The surface covered by this nanobody spanned helices, strands and loops of a sucrose-phosphatase C-terminal domain-containing protein from a Chloroflexota bacterium. It offered a hydrophobic patch on the helices and a mix of charged and aromatic side chains on the strands. All structures and binding effects described here were computed, and none has been tested by experiment.

Target sequence, possibly one domain of the protein: MNMSERVNREIGELHQFFEDWFLGKLPQTKEAFARFSSHMAEDFHIIPPSGAIISREELINNLWNAHNNTDAEFKIWVENIQVYVRPSFIYATYEEWQRRDGETTVRLSTAIFQEIEGAANQLQWLHVHETWMKP

Starting nanobody: QVQLQESGGGLVQAGGSLRLSCAASGRTASNADMGWYRQAPGKERELVATIEDGFFTLYADSVRGRFTIARDNAKNTVYLQMNSLNPEDTAVYYCNAVVYDLRDGRDYDYWGQGTQVTVSS

Predicted structure:
Amino acid sequence: MNMSERVNREIGELHQFFEDWFLGKLPQTKEAFARFSSHMAEDFHIIPPSGAIISREELINNLWNAHNNTDAEFKIWVENIQVYVRPSFIYATYEEWQRRDGETTVRLSTAIFQEIEGAANQLQWLHVHETWMKP
Amino acid sequence: QVQLQESGGGLVQAGGSLRLSCAASGRTASNADMGWYRQAPGKERELVATIEDGFFTLYADSVRGRFTIARDNAKNTVYLQMNSLNPEDTAVYYCNAVVYDLRDGRDYDYWGQGTQVTVSS
Repeated sequence: MNMSERVNREIGELHQFFEDWFLGKLPQTKEAFARFSSHMAEDFHIIPPSGAIISREELINNLWNAHNNTDAEFKIWVENIQVYVRPSFIYATYEEWQRRDGETTVRLSTAIFQEIEGAANQLQWLHVHETWMKP
Repeated sequence: QVQLQESGGGLVQAGGSLRLSCAASGRTASNADMGWYRQAPGKERELVATIEDGFFTLYADSVRGRFTIARDNAKNTVYLQMNSLNPEDTAVYYCNAVVYDLRDGRDYDYWGQGTQVTVSS
């Protein structure tokens, strides 16, 4: 599996994890949660469209407490993944689509990865930055 | 497009707890990022807590560990659980909703009328 295929798989699988987690389709256990938590670098941060800077610790606590917080229509998926390989890191851009109660939103996301052994797809997330986008 | 209805304010002794509620209604309420701000007399309105995408939470340093924001997406209602209250938490608490409107690509802010929280020593 080449790097582009691995990155596409990691982004897709993690967004499927988010959907399943919010809908309560996964058990609220450390084992199930590890699909997300074991893939985040210790110094990981995400910047959602508001411009807030959210640390790994904050994100883990938030996501754990968000288990099964949605019982309405909710779907999250990704489109237009572009992968850029550099000597010591990989980055990708993609569209994150969400549908919630009949309304659709889209954000343009940039993710930075590093290769690691032992993780699914052998990728670790270093950083995510997102902006709003028109569909 | 979004209407906000706050409840749960009141008078409480120091060390006590309160839970604020804010129900959002309207066409785009399910996609609103929601939060709480507060304003004490003679001070500027300040962020207390926000929740984006139903799970990205942020807290002001002064409330971290004592306050918890949560959202019930089925009811489009955000809650602020306030524990270990002290007199410095006395303020009017405002619910806020921010909606990104896909049709014009702009963010719109909506505010509740505010609910008074008073913490006596």

Residues are numbered sequentially along each chain, not by an antibody scheme. Every swap was made in the binder, and each variant was built on and compared with the incumbent, the best design up to that point.

The variant S30→R + G54→L was predicted to be neutral. In CDR1, S30 had rested against the target's R100 and D101, whereas arginine formed salt bridges with D71 and D101. In CDR2, G54 had only grazed the target's A66 and N69, whereas leucine lay against its R100. These plausible additions brought no net gain, and the starting design remained the incumbent.

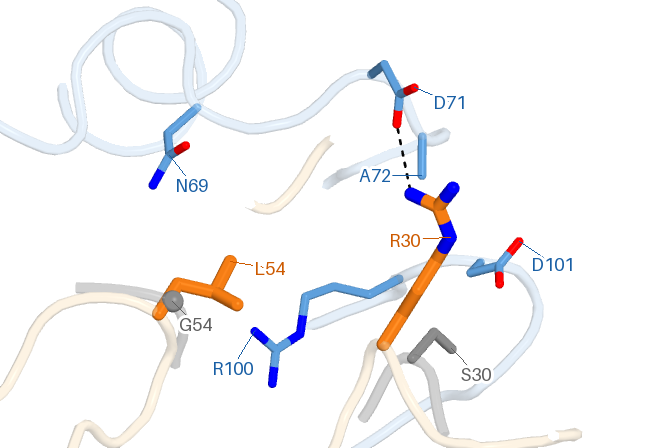
S30→R + G54→L near the target's N69, D71, R100 and D101, with old side chains in gray, new ones in orange and target residues in blue. Dashes in these pictures mark polar contacts in a single prediction; the text follows the consensus of the predictions, so the two can differ.

D53→E + F55→G underperformed in silico. No reliable binding geometry emerged, so the new CDR2 contacts could not be read. D53 had formed a salt bridge with the target's R107, and F55 had nestled among its helical residues F22, L59, L63 and A66. Glutamate keeps the charge but lengthens the reach, while glycine removes the whole ring. Emptying the hydrophobic patch was the likelier cause, although the swaps were not separated.

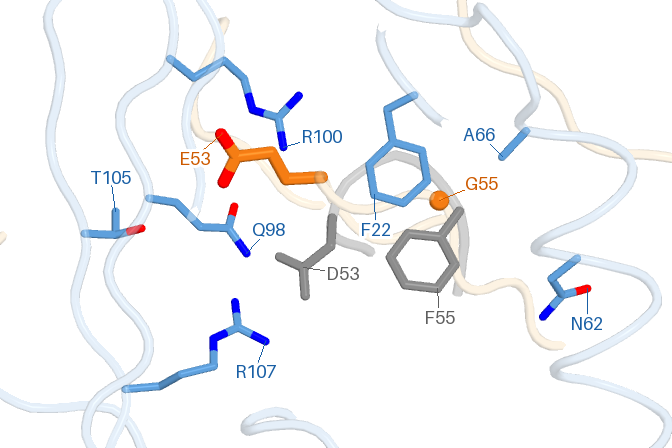
D53→E + F55→G laid onto the earlier design's pose, with the target's F22, N62, A66 and R107.

L102→F, in CDR3, made no appreciable difference in silico. Leucine had touched the target's P135, and the larger ring reached K134 as well. Extra contact with this end of the target chain apparently offered little, and leucine stayed.

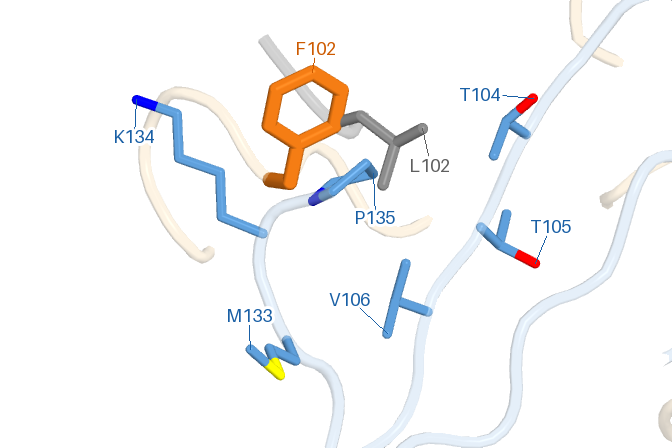
L102→F beside the target's K134 and P135.

The pair S30→W + L58→Y was predicted to be deleterious. S30 had sat by the target's R100 and D101, and L58, in CDR2, against its A52 and I54. The variant could not be placed on the target with confidence. Either aromatic side chain may have been too bulky for its site, but there were no dependable contacts to say which.

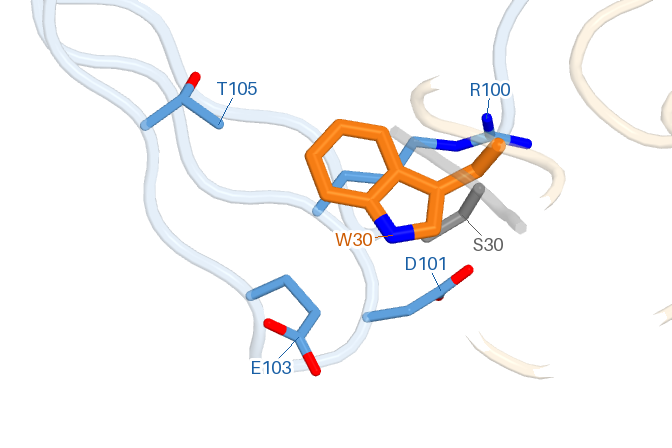
S30→W near the target's R100, D101 and E103.

G54→F + F56→I outperformed the starting design by a wide margin in silico. Where glycine had made little contact, F54 lay against the target's R100 and formed a backbone hydrogen bond with N69. An aromatic face suits the flat, charged end of an arginine, and may have offered something the earlier leucine could not. F56 had touched the target's I46, P48, I54 and L59, while the smaller isoleucine kept only I54.

Elsewhere, the binder's Y100 gained contact with the target's T105, and L102 with V106. The backbone hydrogen bond between the binder's F55 and the target's N62 was lost, as was the salt bridge from framework R64 to the target's E58. The interface seemed to have resettled, and neither swap could be credited alone. Both passed into the new incumbent.

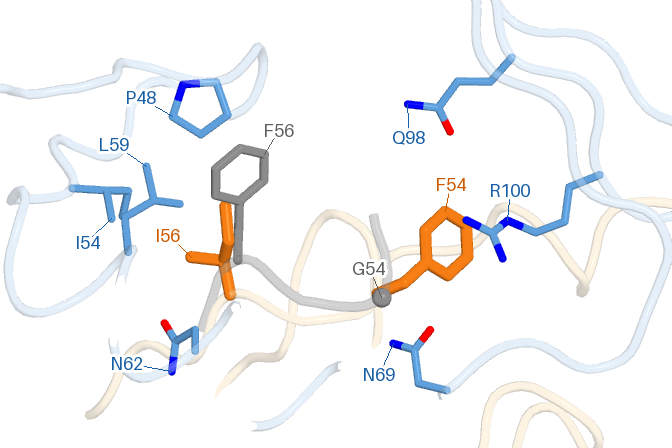
G54→F + F56→I among the target's P48, I54, L59, N69 and R100.

With R27→L + Y100→M, the design underperformed the incumbent in silico. Leucine in CDR1 gave up the salt bridge from R27 to the target's E103 and found no lasting partner. In CDR3, Y100 had lain against the target's T105 and W132 and hydrogen-bonded to the backbone of M133. Methionine, with neither ring nor hydroxyl, kept only W132. New hydrogen bonds from the binder's S30 and N31 evidently did not compensate.

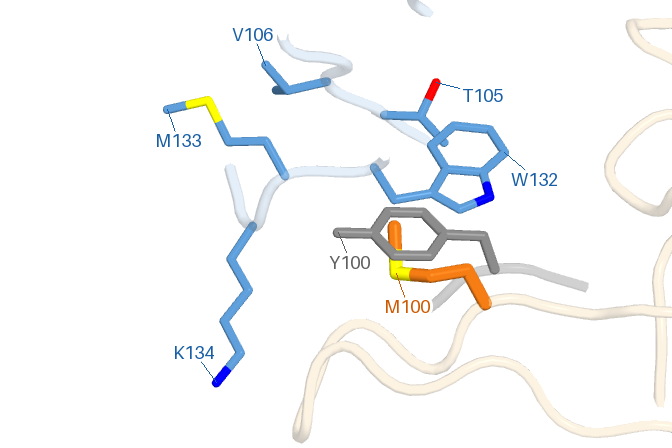
Y100→M beside the target's T105, W132 and M133.

T57→Q + Y100→S was predicted to be strongly deleterious. In CDR2, T57 had hydrogen-bonded to the target's N62, but glutamine merely touched it, despite being polar. Serine still met the target's W132, even forming a hydrogen bond, but lost T105 and M133. The binder's R27 also parted from the target's E103. Either swap could have cost the design a well-placed polar contact.

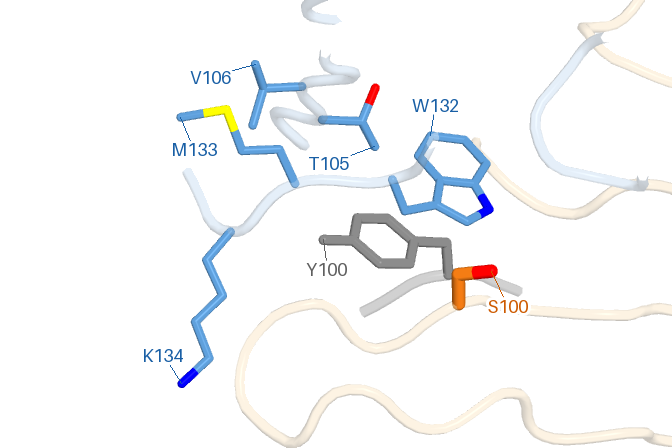
Y100→S beside the target's T105, W132 and M133.

The CDR1 swaps R27→K + S30→A fell short of the incumbent in silico. Lysine kept the positive charge but scarcely reached the target's E103, and alanine drew away from its R100 and D101. In CDR3, Y100 lost its hold on the target's T105 and M133. Conservative swaps in one loop thus appeared able to unsettle another.

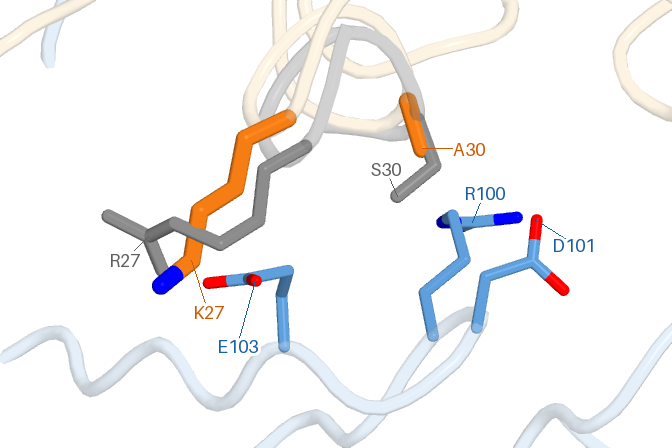
R27→K + S30→A near the target's R100, D101 and E103.

For L102→Y, the predicted effect was deleterious. Leucine now lay against the target's V106, whereas tyrosine settled on K134 and P135, and the binder's Y100 lost both T105 and its hydrogen bond to M133. Phenylalanine had touched the same two residues without penalty, but in the starting design, before those Y100 contacts were present. The cost may therefore have come from disturbing a neighbor, although the added hydroxyl could also have mattered.

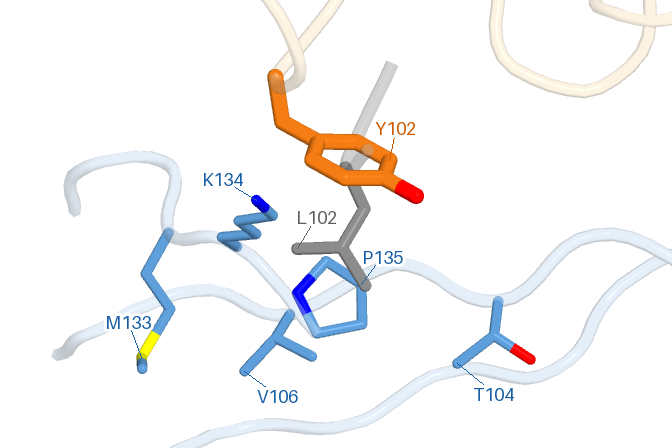
L102→Y with the target's V106, K134 and P135.

T57→V underperformed heavily in silico. Valine has nearly the shape of threonine, with a methyl in place of the hydroxyl, and it touched the target's N62 without hydrogen-bonding to it. The binder's F55 also lost the target's A66, and Y100 lost T105 and M133. So large an effect from so small a swap suggested that the hydroxyl helped position the whole binder.

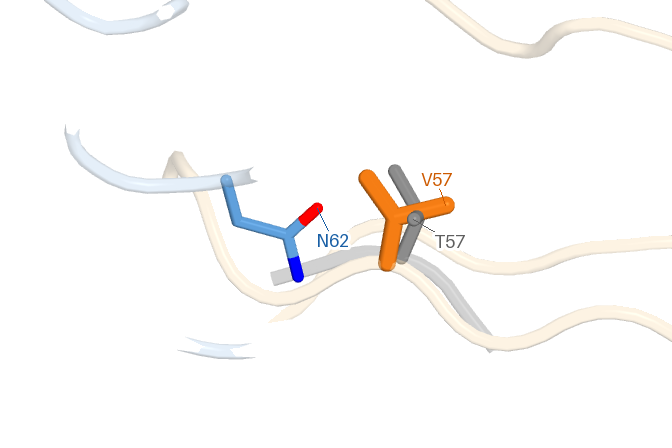
T57→V beside the target's N62.

S30→E was predicted to be highly deleterious. Serine had fitted beside the target's R100 and D101, but glutamate lay against E103, bringing two negative charges together. The salt bridge from the binder's R27 to E103 disappeared, along with the Y100 contacts to the target's T105 and M133. Repulsion was a reasonable explanation, consistent with the earlier tolerance of a variant carrying arginine here.

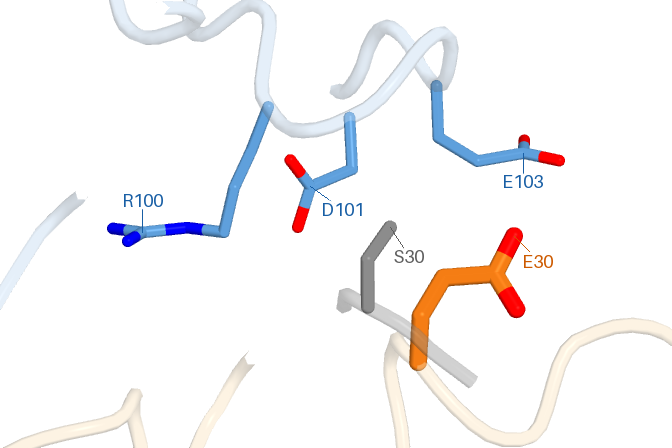
S30→E near the target's R100, D101 and E103.

The swap T57→I left the design far behind the incumbent in silico. Isoleucine, too, replaced the hydrogen bond to the target's N62 with simple contact. The binder's F54 gained the target's F22 and F74, but F55 lost A66, and D53 came near the like-charged E96. Together with glutamine and valine, this implied that neither polarity nor a branched shape was enough: the site seemed to need a hydroxyl at threonine's short reach.

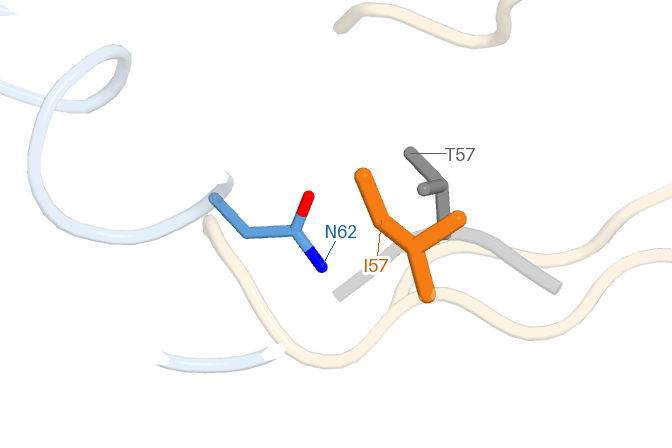
T57→I beside the target's N62.

V99→T, in CDR3, was predicted to be beneficial. Neither valine nor threonine made persistent contact with the target. The binder's D107 gained contact with the target's W132, while S30 lost D101 and L102 lost V106. An indirect effect on the shape of CDR3 was possible, but the contacts did not explain the gain. T99 was carried forward in the new incumbent.

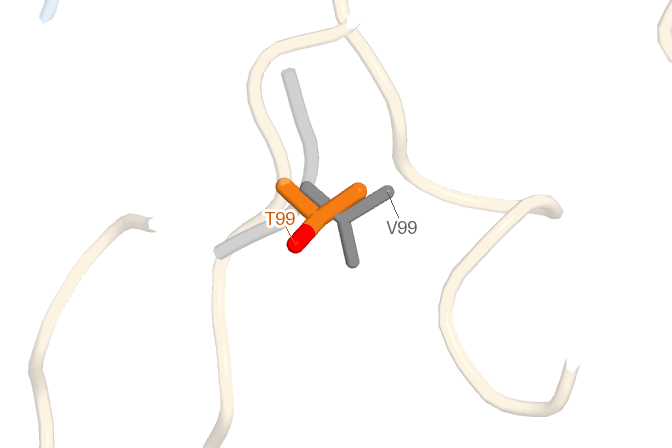
V99→T, with no target residue close enough to be drawn.

Y100→M + D104→F underperformed markedly in silico. Methionine again kept the target's W132 but gave up T105 and M133. In the same loop, D104 had only brushed the target's P135, and phenylalanine found no stable partner, possibly leaving a hydrophobic ring exposed. The recent contact between the binder's D107 and the target's W132 also vanished. Every variant lacking Y100 had fared poorly, though each carried a second swap.

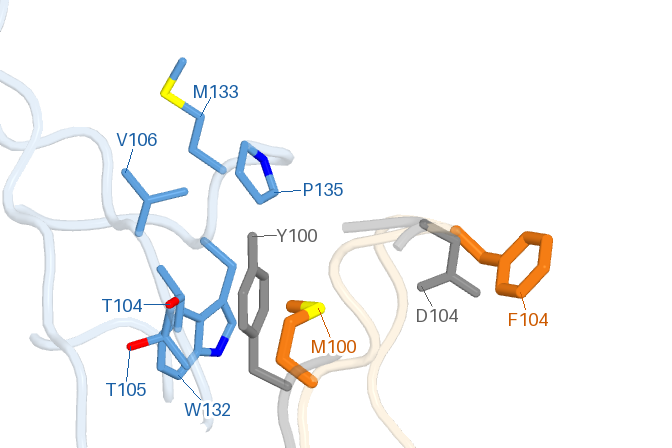
Y100→M + D104→F near the target's T105, W132, M133 and P135.

E52→I, in CDR2, outperformed the incumbent in silico and was kept. Glutamate had hydrogen-bonded to the target's S50, whereas isoleucine only skimmed its P48, S50, A52 and I54. The contacts alone did not account for the gain. One possibility was that holding a charge beside this largely nonpolar loop cost more in lost hydration than the hydrogen bond repaid.

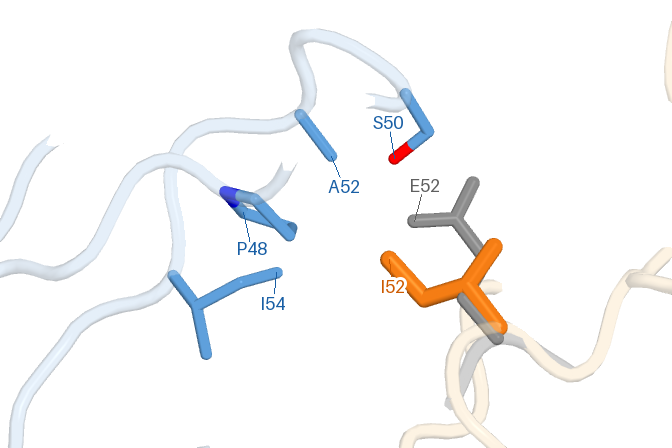
E52→I near the target's P48, S50, A52 and I54.

The best design overall combined E52→I, G54→F, F56→I and V99→T. It far outperformed the starting nanobody in silico, and its interface was modeled with confidence.

Final nanobody: QVQLQESGGGLVQAGGSLRLSCAASGRTASNADMGWYRQAPGKERELVATIIDFFITLYADSVRGRFTIARDNAKNTVYLQMNSLNPEDTAVYYCNAVTYDLRDGRDYDYWGQGTQVTVSS

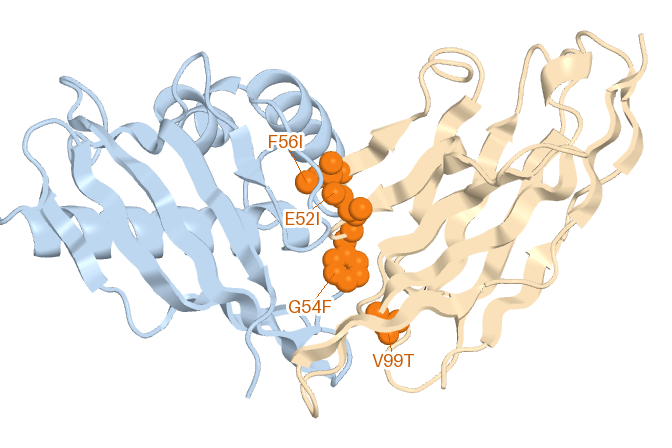
The final complex, with the target in pale blue, the binder in pale orange and the side chains that differ from the start as orange spheres.

The predictions favored a binder anchored through CDR2. The clearest preference was for threonine at 57, hydrogen-bonded to the target's N62. Around it, the best model placed an aromatic ring at 55 on the target's F22, L59, L63 and A66, and an aspartate at 53 paired with its R107. Phenylalanine at 54, against the target's R100, and isoleucine at 56, against its I54, were favored as a pair. In CDR3, the predictions supported tyrosine at 100, spanning the target's T105 and W132 and bonding to the M133 backbone, with leucine at 102. Isoleucine at 52 and threonine at 99 helped despite making little or no direct contact.

The predictions argued against losing the hydroxyl at binder position 57, putting an acid at 30 near the target's E103, or enlarging 102 in a way that disturbed Y100. With less certainty, because the swaps came in pairs, they also disfavored removing the rings at 55 and 100 or replacing R27, although its salt bridge was not among the final model's main contacts.